# Editing a minibinder against a putative pre-16S rRNA nuclease

The target was a putative pre-16S rRNA nuclease from Calditrichota, or possibly one domain of it. The site was a largely helical surface mixing hydrophobic and charged side chains, bordered by loops and a little strand. Every structure and binding effect described here was computed, and none was measured.

Target sequence: MQSMARYLAIDLGEKRIGLAISDPTFTIAQPYKTIPFKNLKQLVKDLKQVIHDKEISKVIIGLPLTLKGTFSQKTTEVDEIITELQERLKPVPVVKFDERLTTIQAHSTLKQMGKSPSRHRERVDQLAAMHLLQNYLDRENNWRKQDDT

Starting binder: DDDDDEEYFKVFEEMLIFALEKIIEILREIRRNGLTEETRLRLIAYINMAMLSLEEMYEILNQ

This is the structural model for those sequences.
């Protein structure tokens, strides 16, 4: 039985990356781990290890667009990182996911405040990645509005 | 009492409310159309999200 086994979602932070993975049927997201973000080269190396170990077939990263759907400076910074990951993680696709209607507002506030690390911060990052992934999975599966039959 | 704890609690609260709303939607769908493999799996996903959120909220409150 051949399959590409799981999706990976990334909650991209300045110092830490929260990870969540899907089950093999692409239905259920689960928190996975938090890894440090020291530099892009090390991040690519760490992500390649996860992709190999968990047989990841797609990576999802949230793109923090403005409410009008345009790029802020933060959006541009994140998009540049995504572009590098897209090139470096081939052949595994890296997909941008529009976060505008699914953003956890309190999590965005925490990231802007630069709060010191804690045990809760690592859990928040992982659960935020899970939340992102679950929203993506729901959109990709037939749970959204049915407009035809 | 810590500012960080209040902000973490808000994250888990938002996530819990989101999960609970989805659970209600799915339970209503099951009442109308019966349990399917798809609704079963989706229900499990959101129940898990709710349980994880509650565990973290309880941990914060119990400190």

The 63-residue binder lay against the site with two helices. A script chose the substitutions, and each step was compared with the working design, the best one up to that point.

## Step 1: Arginine at 18, lysine at 56

Arginine in place of Phe18 and lysine in place of Glu56 on the binder sent predicted binding sharply down. Phe18 had rested on the target's His131 and Asn135, and Glu56 had formed a salt bridge with its Arg123. The variant could not be placed reliably. Lost aromatic packing or charge repulsion might have been responsible, and neither substitution was kept.

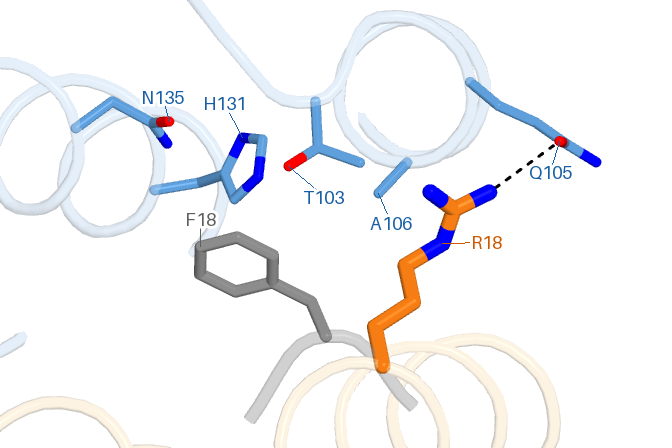
Arginine in place of Phe18 near His131 and Asn135, with the old side chain gray, the new one orange and target residues blue. In every panel, a dashed line is a polar contact in that particular model; a bond that most other predictions lack is treated as absent in the text.

## Step 2: Phenylalanine at 15, lysine at 41

Phenylalanine in place of Met15 and lysine in place of Leu41 presumably made the binder superior to the working design. On the first helix, the ring kept methionine's contacts with the target's Leu127 and His131 and also reached Ile104 and Ala128. On the second, lysine still touched the target's Thr27, adding packing on Ile28 and a hydrogen bond to Thr25. Either could have helped, and both were carried forward.

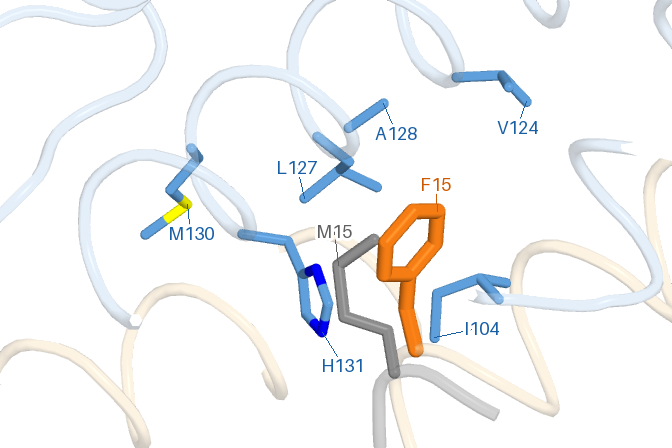
Phenylalanine in place of Met15, with target residues Ile104, Leu127, Ala128 and His131.

## Step 3: Leucine at 8

With leucine in place of Tyr8, the binder's computed affinity rose. Leucine stayed against the target's His120 and Arg121 but gave up packing on Leu110 and Val124 and a hydrogen bond to Ser118. The smaller side chain may have let the binder settle better, since its Asp4 and Lys41 gained salt bridges to the target's Arg121 and Asp23, respectively. Leu8 was kept.

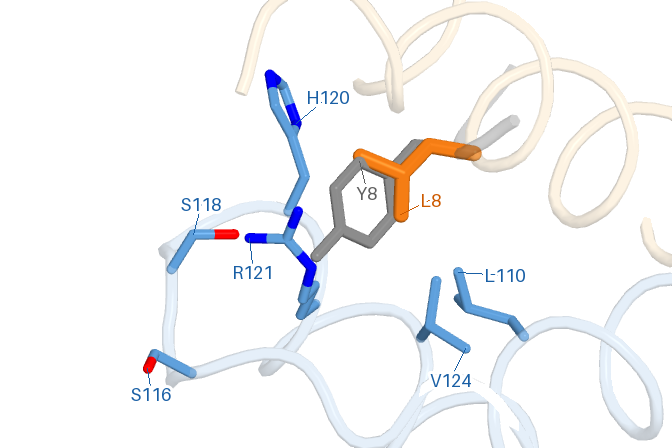
Leucine in place of Tyr8, with target residues Leu110, Ser118, His120 and Arg121.

## Step 4: Aspartate at 38, tyrosine at 59

Aspartate in place of Glu38, together with tyrosine in place of Glu59, reduced predicted affinity. Glu38 had only grazed the target, whereas aspartate paired with its Lys145. Tyrosine traded a salt bridge with the target's Arg119 for packing on His120. That lost charge pair may have outweighed the gains, and both substitutions were dropped.

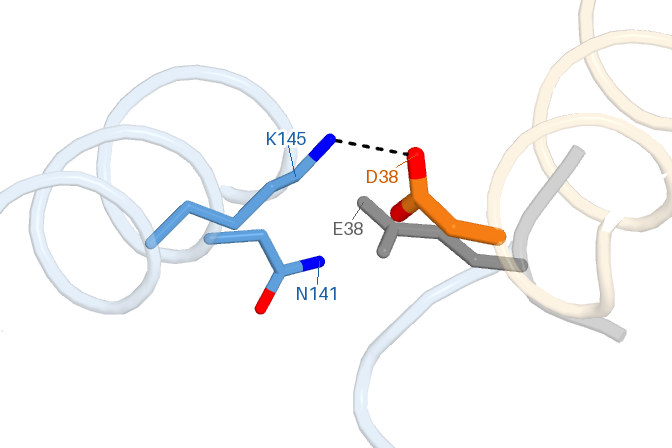
Aspartate in place of Glu38, with target residues Asn141 and Lys145.

## Step 5: Alanine at 56

Alanine in place of Glu56 improved modelled binding. Glutamate had formed salt bridges with the target's Arg119 and Arg123 and a hydrogen bond to His120, while alanine hardly reached the surface. However, the binder's Glu55 now paired with Arg123, perhaps supplying the charge without crowding neighboring acids together. Ala56 joined the working design.

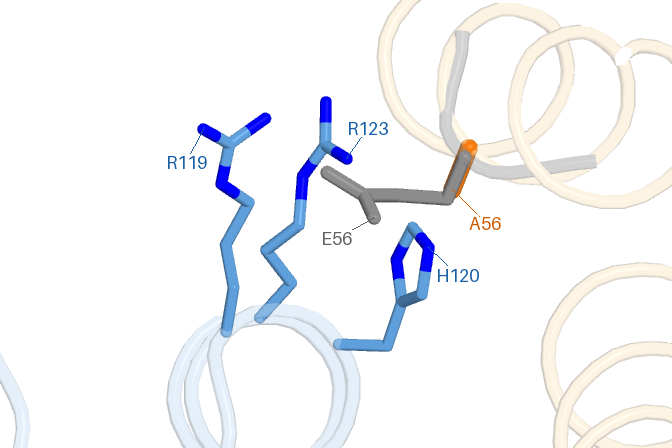
Alanine in place of Glu56, with target residues Arg119, His120 and Arg123.

## Step 6: Lysine at 12, glutamine at 38

Lysine in place of Phe12 and glutamine in place of Glu38 left predicted binding far below the working design's, with no dependable bound structure. Glu38 had been marginal, but Phe12 had nestled among the target's His120, Arg123, Val124 and Leu127. A positive charge in that partly greasy spot beside an arginine seemed the likelier problem, though it was not tested alone. Both were discarded.

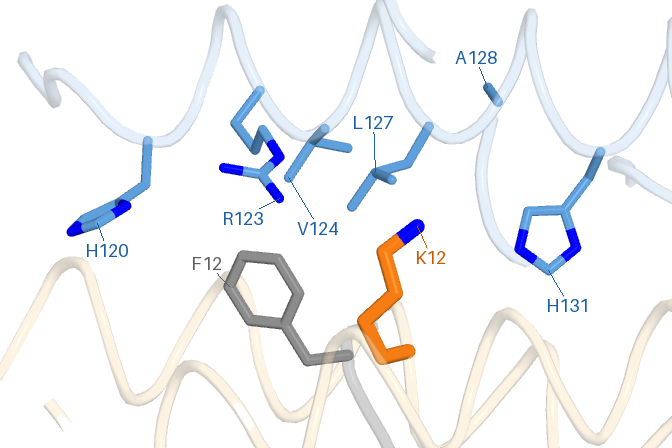
Lysine in place of Phe12, with target residues His120, Arg123, Val124 and Leu127.

## Step 7: Isoleucine at 52

Isoleucine in place of Leu52 presumably left the binder on par with the working design. Both isomers packed against the target's Pro31 and Leu127, suggesting that this hydrophobic patch tolerated either branching pattern. Leu52 stayed.

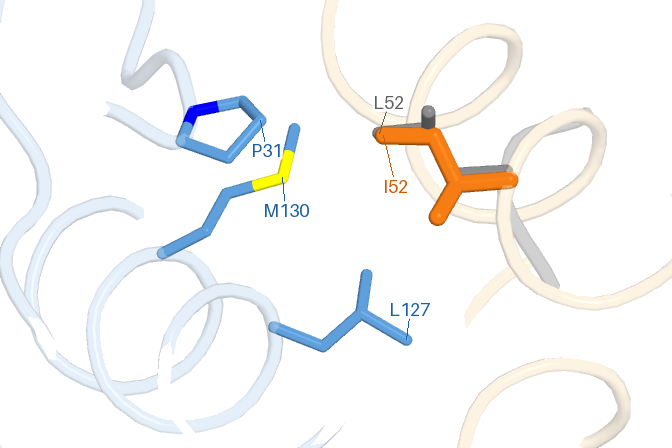
Isoleucine in place of Leu52, with target residues Pro31, Leu127 and Met130.

## Step 8: Threonine at 11

With threonine in place of Val11, computed affinity held about steady. Similar in shape to valine, threonine kept the contacts with the target's Ala106, His107, Leu110 and Val124, and added a hydrogen bond to the Ala106 backbone. That bond may only have repaid the cost of burying a hydroxyl. Val11 was retained.

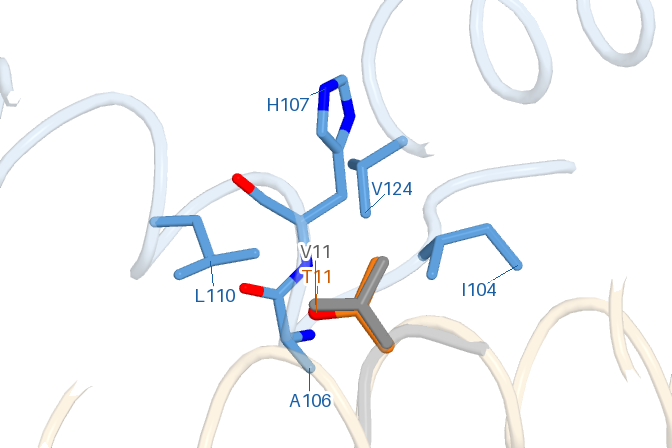
Threonine in place of Val11, with target residues Ala106, His107, Leu110 and Val124.

## Step 9: Glutamate at 46

Glutamate in place of Tyr46 reduced predicted affinity. Tyrosine had lain against the target's Gln134 and Asp138 and hydrogen-bonded to the latter. Glutamate lost these interactions and brought a negative charge close to Asp138, which probably repelled it. The substitution was set aside.

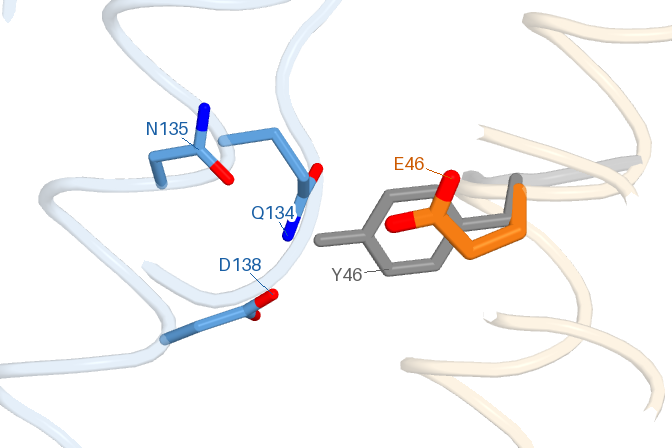
Glutamate in place of Tyr46, with target residues Gln134, Asn135 and Asp138.

## Step 10: Alanine at 10

Alanine in place of Lys10 had no clear effect on modelled binding. Both side chains merely brushed the target's Ala106, so there was apparently little to lose or gain. The working design kept its lysine.

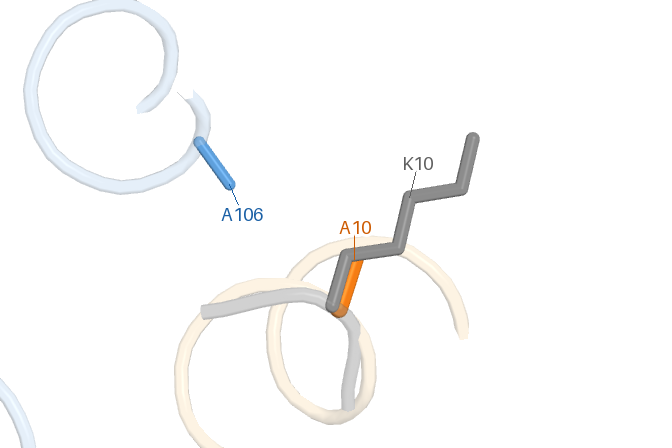
Alanine in place of Lys10, with the target's Ala106.

## Step 11: Methionine at 42, arginine at 55

Methionine in place of Arg42 and arginine in place of Glu55 brought predicted binding steeply down, leaving the binder's position uncertain. Arg42 had formed a salt bridge with the target's Asp138, and Glu55 with its Arg123. Removing one charge and reversing the other probably spoiled both pairings, but their separate effects were unknown. Neither was adopted.

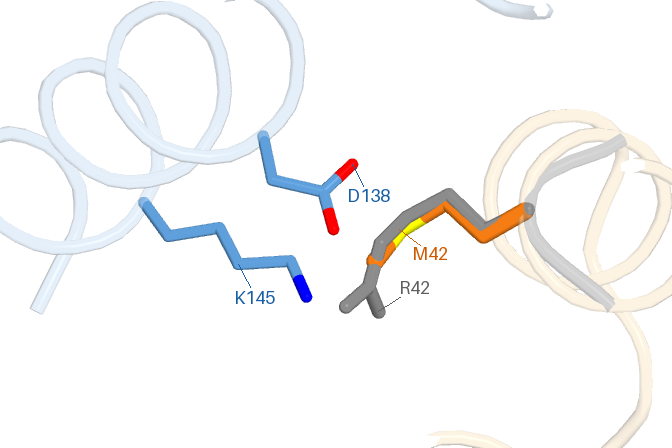
Methionine in place of Arg42, laid onto the earlier design's pose, with target residues Asp138 and Lys145.

## Step 12: Alanine at 42, phenylalanine at 56

Alanine in place of Arg42 and phenylalanine in place of Ala56 presumably made the binder inferior to the working design. Alanine touched the target's Trp143 but lost the salt bridge to Asp138. Phenylalanine packed on the target's Arg123 and Leu127, while the binder's Glu55 and Glu59 lost their bridges to Arg123 and Arg119. The new contacts seemingly could not compensate, and the pair was dropped.

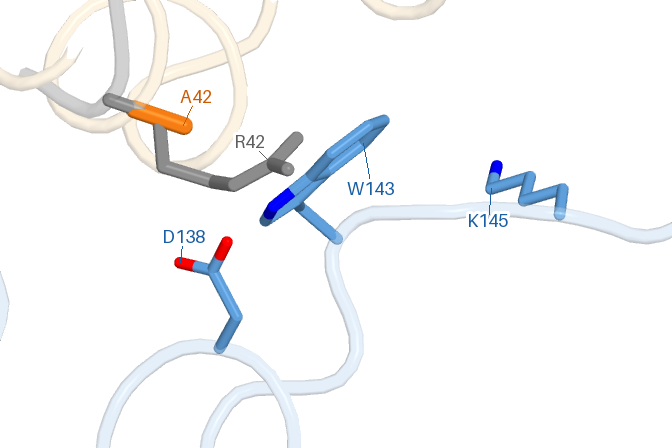
Alanine in place of Arg42, with target residues Asp138, Trp143 and Lys145.

## Step 13: Methionine at 55

With methionine in place of Glu55, computed affinity fell. The salt bridge to the target's Arg123 disappeared, and the uncharged methionine found no lasting contact. Made alone, this substitution pointed to the value of an acid here, and Glu55 remained.

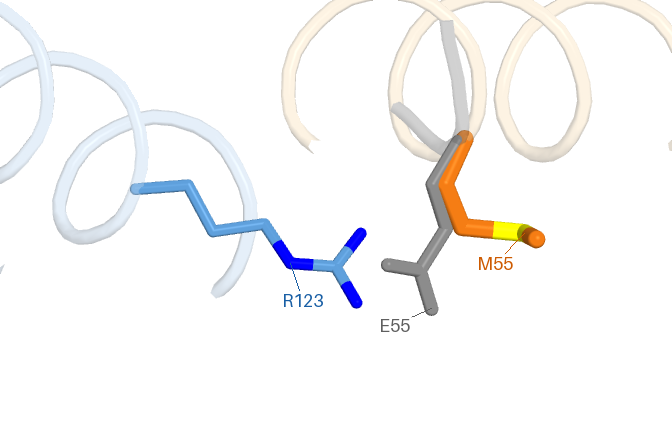
Methionine in place of Glu55, with the target's Arg123.

## Step 14: Tyrosine at 38

Tyrosine in place of Glu38 enhanced predicted affinity. Glutamate had only skimmed the target's Thr27, Asn141 and Lys145, whereas the ring packed against Thr27 and Asn141. Its broad face probably filled space at the edge of the site. Tyr38 was carried forward.

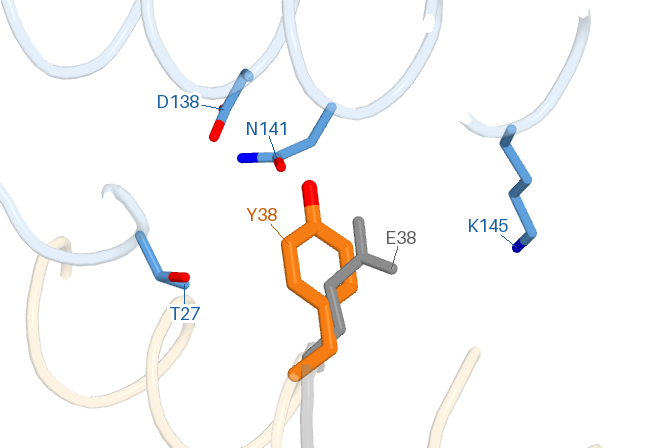
Tyrosine in place of Glu38, with target residues Thr27, Asn141 and Lys145.

## Step 15: Threonine at 46

Threonine in place of Tyr46 weakened modelled binding. Packing on the target's Gln134 and the hydrogen bond to its Asp138 both vanished, with no stable contact replacing them. As with glutamate, losing the ring's reach probably mattered, and a hydroxyl on a short side chain did not suffice. Tyr46 stayed.

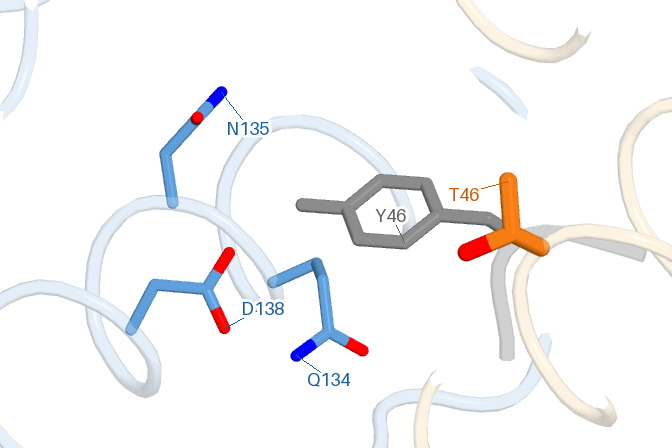
Threonine in place of Tyr46, with target residues Gln134, Asn135 and Asp138.

## Step 16: Proline at 12, leucine at 14

Proline in place of Phe12 and leucine in place of Glu14 put predicted binding far below the working design's. Proline, which tends to disrupt helices, scarcely reached the target's Val124 and lost phenylalanine's other contacts. Glu14 had hydrogen-bonded to the backbone of the target's Gln105 and Ala106, which leucine's side chain could not do. Either loss could have been costly, and both substitutions were discarded.

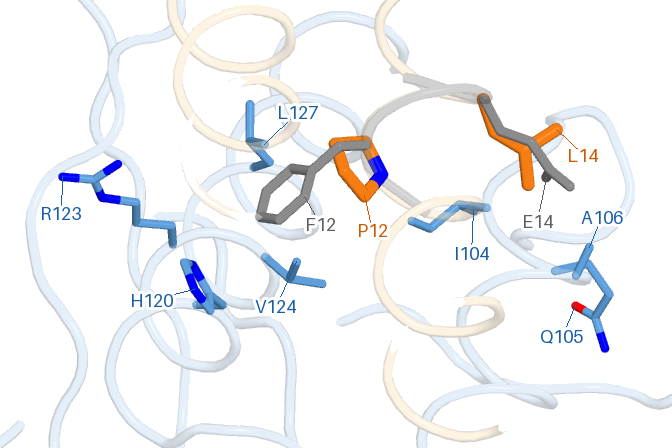
Proline in place of Phe12 and leucine in place of Glu14, with target residues Gln105, Ala106, Val124 and Leu127.

## The best design

The best design came from step 14 and carried Leu8, Phe15, Tyr38, Lys41 and Ala56. Its interface was modelled with confidence, and it was predicted to bind far better than the starting design.

Final sequence: DDDDDEELFKVFEEFLIFALEKIIEILREIRRNGLTEYTRKRLIAYINMAMLSLEAMYEILNQ

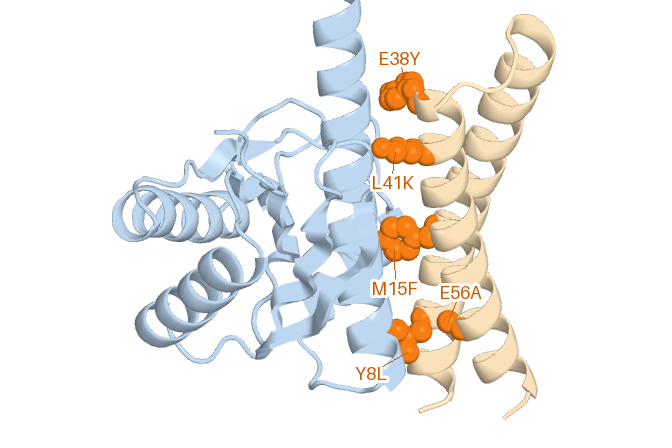
The final complex, with the target pale blue, the binder pale orange and side chains that differ from the start as orange spheres.

## What this target wants from a binder

The predictions favored a hydrophobic face on the binder's first helix, with leucine at 8, valine or threonine at 11 and phenylalanines at 12, 15 and 18, covering the target from Ile104 to His131. Glu14 added hydrogen bonds to the target's backbone. Support for positions 12, 14, 15 and 18 came only from contacts and paired substitutions.

On the binder's second helix, they favored tyrosines at 38 and 46, leucine or isoleucine at 52 and a small residue at 56. Glu55 supplied an acid for the target's Arg123. With less direct evidence, Lys41 suited the target's Thr25 loop, Arg42 its Asp138 and Glu59 its Arg119.

The predictions argued against an acidic or short side chain at binder position 46 and against removing the charge at 55. More tentatively, they disfavored proline or lysine at 12 and positive charges facing the target's Arg123.